Shaping a minibinder to fit a Bacteroidota 2OG-Fe(II) oxygenase

A phenylalanine on a target helix, touched by both strands of the starting binder, was the landmark of this site. The target was a 2OG-Fe(II) oxygenase from Bacteroidota, and the binder was a 65-residue miniprotein. All structures and binding outcomes here were computed, and none was measured.

Target sequence: MIKGVRNNERVLYKDQAYATFIWERLKNFAPEGKDSRNASGVNELFRFYKYSTGQRFKMHKDGSFERNRFEASQYTFMIYLNEAYTGGETIFASGEVIRPETGTALVFHHPLRHEGSMLTAGVKYVLRTDIMYK

Starting binder: RRLRRSDGDVILKLVIDADGADIRPYEFGSDRRARRRRAAASAPSRRAAFRSLSGLRRLFEELFR

The binder's first strand paired with a target strand at A105 and V107, its second lay against target R25 and F29, and its two helices covered a largely aromatic surface. Each trial altered the parent sequence, meaning the best design so far.

Trial 1 made the change S6L in a binder loop, where serine grazed target S94 and L112. Against the target, this form was predicted to perform worse than the parent sequence. Leucine found no steady partner, and binder R51 lost its salt bridge to target D15. The added hydrophobic bulk probably had nothing to cover.

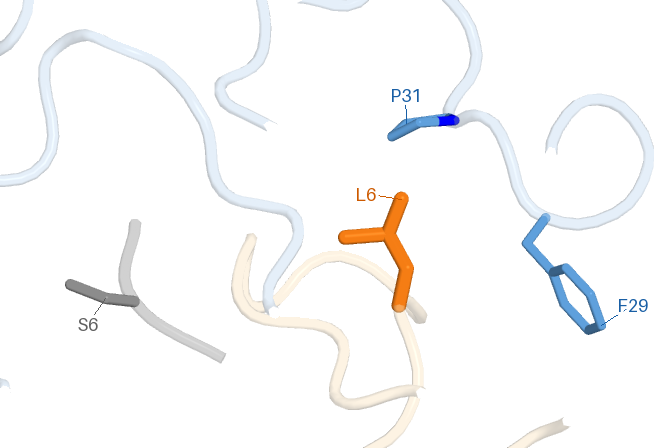
S6L near target F29 and P31, with the old binder laid onto the new pose, the old side chain gray, the new one orange and target residues blue. Dashes in these pictures mark polar contacts in a single prediction; the text follows the consensus of the predictions, so the two can differ.

Trial 2 combined L12V, G20K and R51I. Strand residue L12 rested on target V107, loop residue G20 brushed target F21, and helical R51 engaged target Y13, D15 and Y18. Versus the parent sequence, the variant bound worse in the prediction. V12 kept its backbone hydrogen bond but lost its packing, K20 had no stable contact, and I51 touched target F21 instead. Lost packing and lost polar bonds may both have mattered.

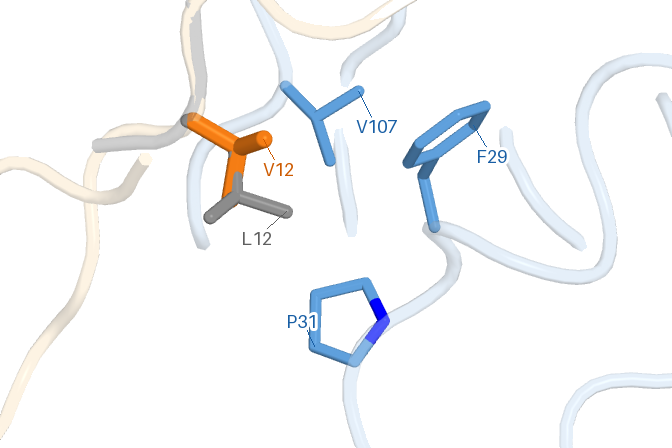
L12V with target F29, P31 and V107.

Trial 3 paired L3R with F50P. Loop residue L3 lay against target E96, and F50, in the first helix, against target A17, Y18 and F21. Relative to the parent sequence, the changes gave an equivalent predicted binder, and they were not kept. R3 made no lasting contact, but P50 still met target Y18 and F21, and binder A49 joined it on F21, perhaps compensating for the missing ring.

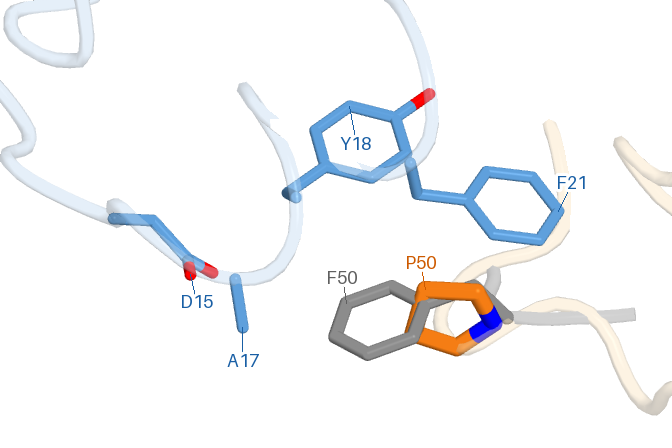
F50P with target D15, A17, Y18 and F21.

Trial 4 introduced R51K, F60D and L63E. R51 formed its salt bridge with target D15, while in the second helix F60 covered target V11, F48, Y49, K50 and Y125, and L63 met target V11 and Y13. This variant was expected to bind far more weakly than the parent sequence. It could not be placed reliably, plausibly because burying carboxylates against a largely nonpolar surface is costly.

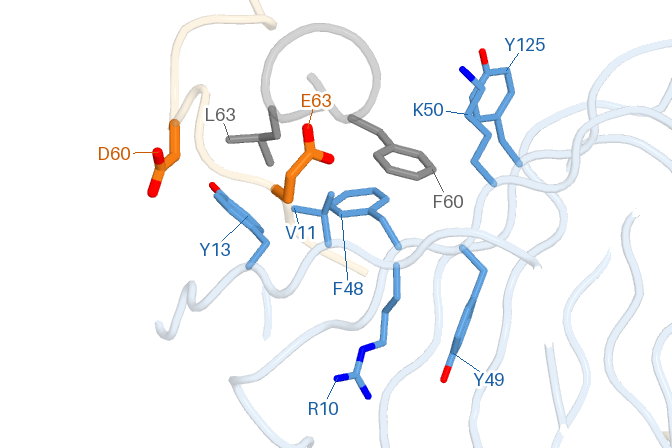
F60D and L63E laid onto the earlier pose, with target V11, Y13, F48 and Y125.

Trial 5 tried I16W, G20N and A49V. Strand residue I16 nestled against target I79 and A105 and shared a backbone hydrogen bond with target G103; G20 and A49 skimmed target F21. The computed verdict for binding was severe impairment. No dependable complex emerged. Tryptophan may have been too large for the strand pairing, although it was not tested alone.

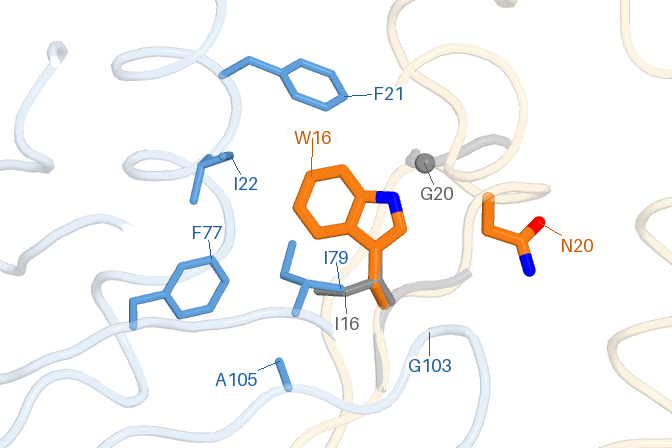
I16W and G20N with target F21, I79, G103 and A105.

Trial 6 made F50L alone, replacing the ring that touched target A17, Y18 and F21. This form performed worse than the parent sequence in the calculation. Leucine held no steady target contact. Since proline had been tolerated there alongside L3R, staying in touch with the patch seemed more important than aromaticity itself.

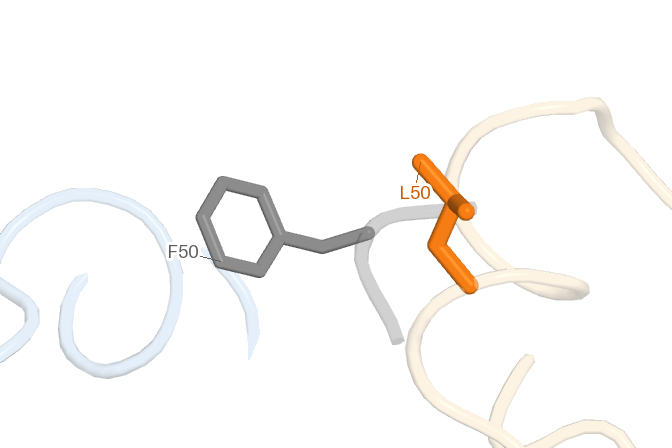
F50L, with the old binder laid onto the new pose.

Trial 7 joined R51Q to L53R. R51 made polar bonds to target Y13 and D15, and L53, in the second helix, lightly touched target I79, L81, T102 and G103. Versus the parent sequence, predicted binding was far worse, with no trustworthy arrangement of the two chains. A charge beside the target's aliphatic residues was one possible cause, and the loss of arginine at binder position 51 another.

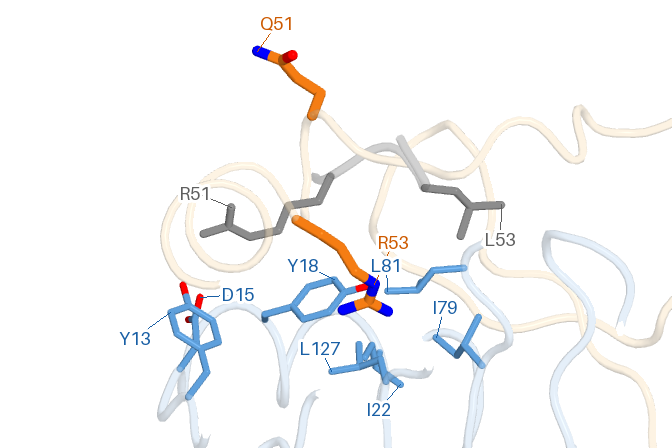
L53R and R51Q laid onto the earlier pose, with target Y13, D15, I79 and L81.

Trial 8 changed both strands with V15Q and A21L. V15 grazed target G103, and the backbone of A21 hydrogen-bonded to target R25. The pair made a better predicted binder, which became the parent sequence. L21 settled against target F21, binder G20 took over the bond to target R25, and binder R5 gained a salt bridge to target E96. Q15 remained peripheral, so added hydrophobic cover was a plausible explanation, though neither change was isolated.

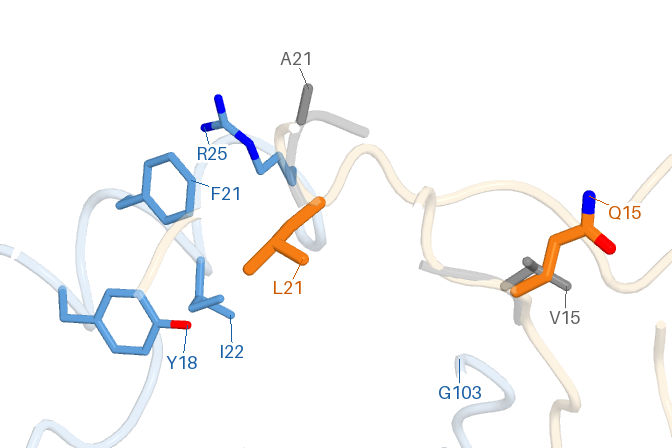
A21L and V15Q with target Y18, F21, R25 and G103.

Trial 9 tested R5T with R51Y. Loop residue R5 hydrogen-bonded to target S94 and paired with target E96, while R51 now leaned on target F21. The variant was expected to bind more weakly than the parent sequence. T5 kept its packing but neither polar bond, Y51 touched target Y18 and F21, and binder D22 lost its salt bridge to target R25. The polar losses may have outweighed the aromatic gain.

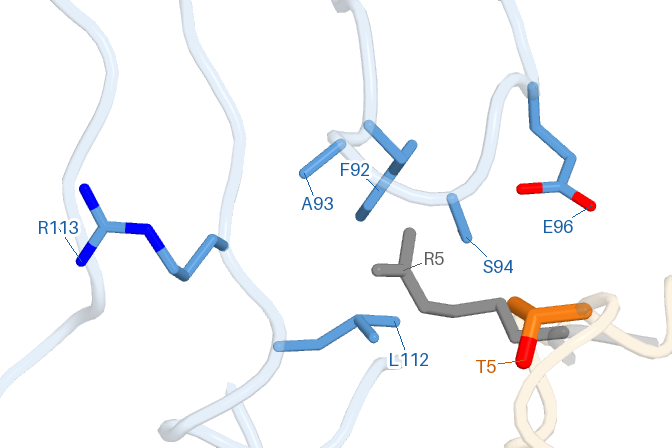
R5T with target F92, S94, E96 and L112.

Trial 10 made F50E, where phenylalanine now lay against target Y13 and Y18, with a backbone hydrogen bond to the latter. The predicted verdict for binding was impairment. Glutamate made no persistent contact, probably because it suited neither the tyrosine rings nor the negative charge of nearby target D15.

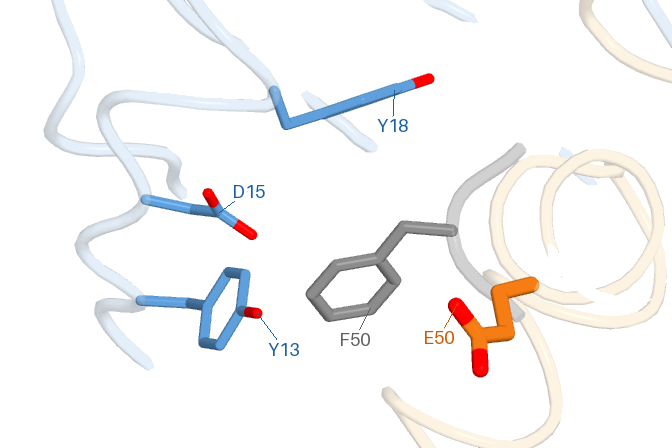
F50E with target Y13, D15 and Y18.

Trial 11 combined L14A and F50L. L14 pressed on target F29, the landmark phenylalanine, while pairing its backbone with target A105, and F50 covered target Y13 and Y18. This form was computed to perform far worse than the parent sequence and had no convincing bound position. F50L alone had done less harm in the earlier parent, suggesting that trimming the strand's hydrophobic anchor added to the damage.

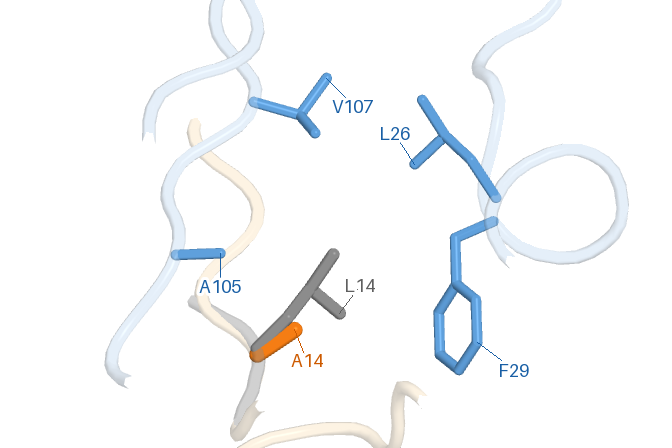
L14A with target L26, F29, A105 and V107.

Trial 12 brought V10A and R24I into the strands. V10 only skirted target V107, F108, H109 and L112, and R24 brushed target F29. Versus the parent sequence, modelled binding was worse. Both new residues stayed marginal, so their own contacts did not explain the result, although salt bridges to target E96 and R25 disappeared elsewhere.

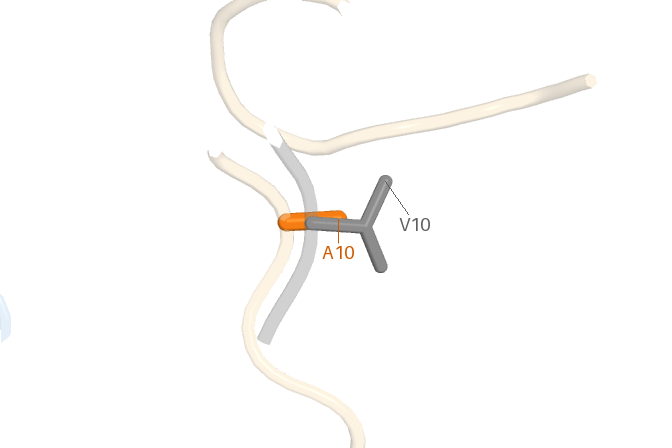
V10A, with no target residue near enough to be drawn.

Trial 13 introduced Q15R, I16V and R51Y. Q15 hardly reached target G103, I16 contacted target I79, G103 and A105, and R51 rested on target F21. Together the changes made a better predicted binder and were carried forward. R15 hydrogen-bonded to target T104 and the backbone of target T102, V16 preserved the strand pairing, and Y51 spanned target Y18 and F21. Extra polar bonds and aromatic packing may have cooperated, but R51Y had also appeared in a losing variant, and no single change could be credited.

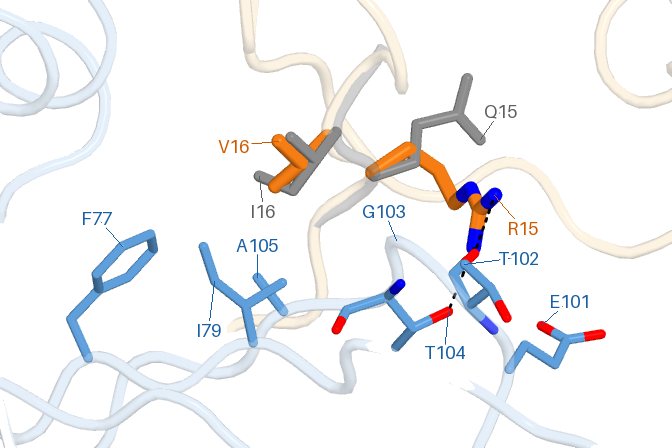
I16V and Q15R with target I79, T102, G103, T104 and A105.

Trial 14 tried I11K, L56K and E61L. Strand residue I11 sat against target F92, E96 and L112, helical L56 against target Y18, F48, L81 and L127, and E61 at the edge of target Y125. The variant was expected to bind much more weakly than the parent sequence. Its placement was uncertain, likely because lysines had entered two mostly hydrophobic patches.

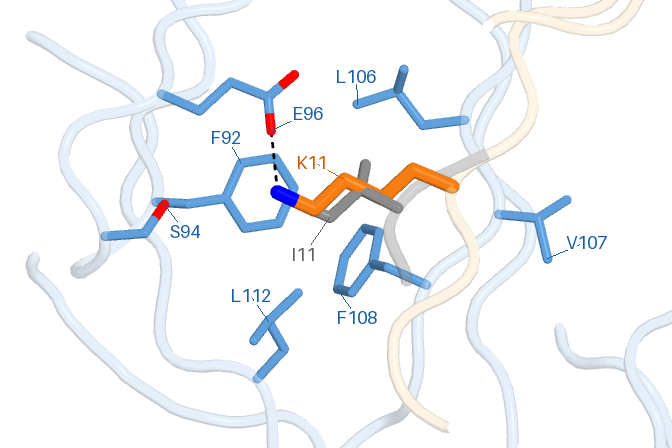
I11K with target F92, E96, F108 and L112.

Trial 15 reversed a charge in the second helix with R57E, where arginine lay along target Y125. The computed verdict for binding was improvement, and the change entered the parent sequence. E57 touched target N82 as well as Y125, while binder F60 traded target Y49 and K50 for L81 and V126. No new salt bridge appeared, so the helix may simply have seated better.

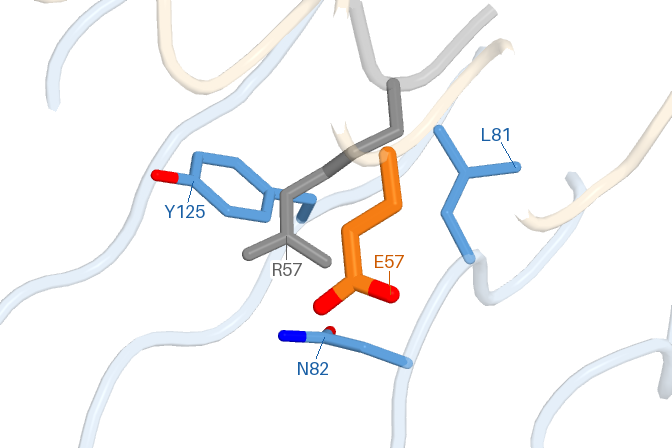
R57E with target L81, N82 and Y125.

Trial 16 combined R24L, Y26F and L56Q. R24 grazed target F29, loop residue Y26 hydrogen-bonded to target E101, and L56 fitted against target L81 and L127. This form was predicted to perform far worse than the parent sequence, and no reliable binding mode was found. Removing the tyrosine hydroxyl and setting a polar amide against two leucines could each have contributed.

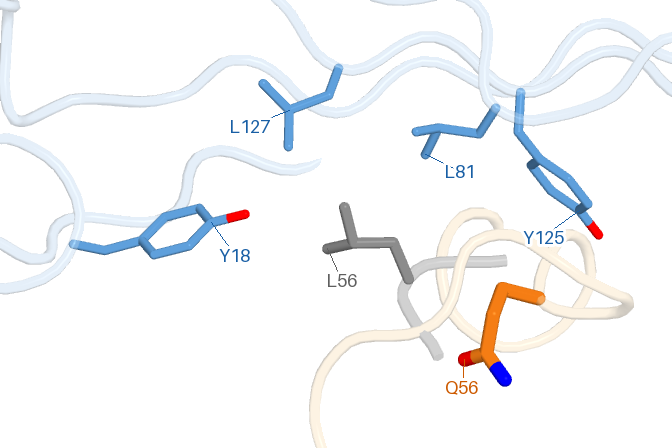
L56Q laid onto the earlier pose, with target Y18, L81, Y125 and L127.

The best design came from trial 15. It differed from the start by V15R, I16V, A21L, R51Y and R57E, and was predicted to bind far better, with a confidently modelled interface.

Final binder: RRLRRSDGDVILKLRVDADGLDIRPYEFGSDRRARRRRAAASAPSRRAAFYSLSGLERLFEELFR

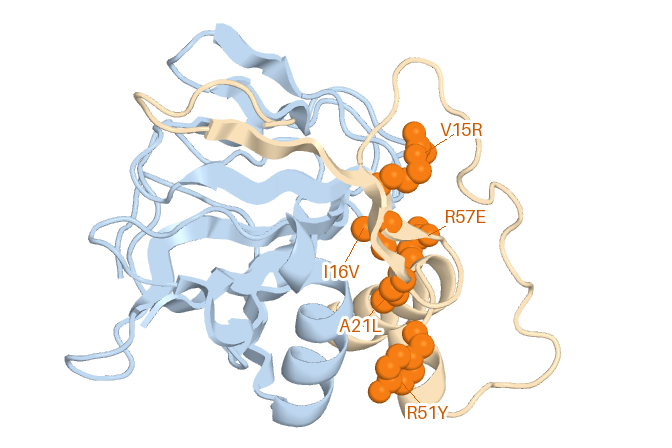
The whole final complex, with the target pale blue, the binder pale orange and side chains that differ from the start as orange spheres.

The predictions favored a binder strand paired with the target backbone at G103, A105 and V107, carrying aliphatic side chains at binder positions 11, 12, 14 and 16. Binder L12, L14, I23 and P25 surrounded target F29, and binder L21 covered target F21. In the helices, the favored design set F50 and Y51 against target Y18, L56 against target L81 and L127, and F60 and F64 across target F48 and Y125. Polar residues suited the margins, with arginine at binder position 15, glutamate at 57, and binder D9 and D22 pairing with target K34 and R25.

The predictions disfavored leucine or glutamate at binder position 50 and leucine at loop position 6. They also argued against charged or polar side chains on the hydrophobic patches, a bulky residue at binder position 16 and a very small one at 14, although those lessons came largely from changes made in combination.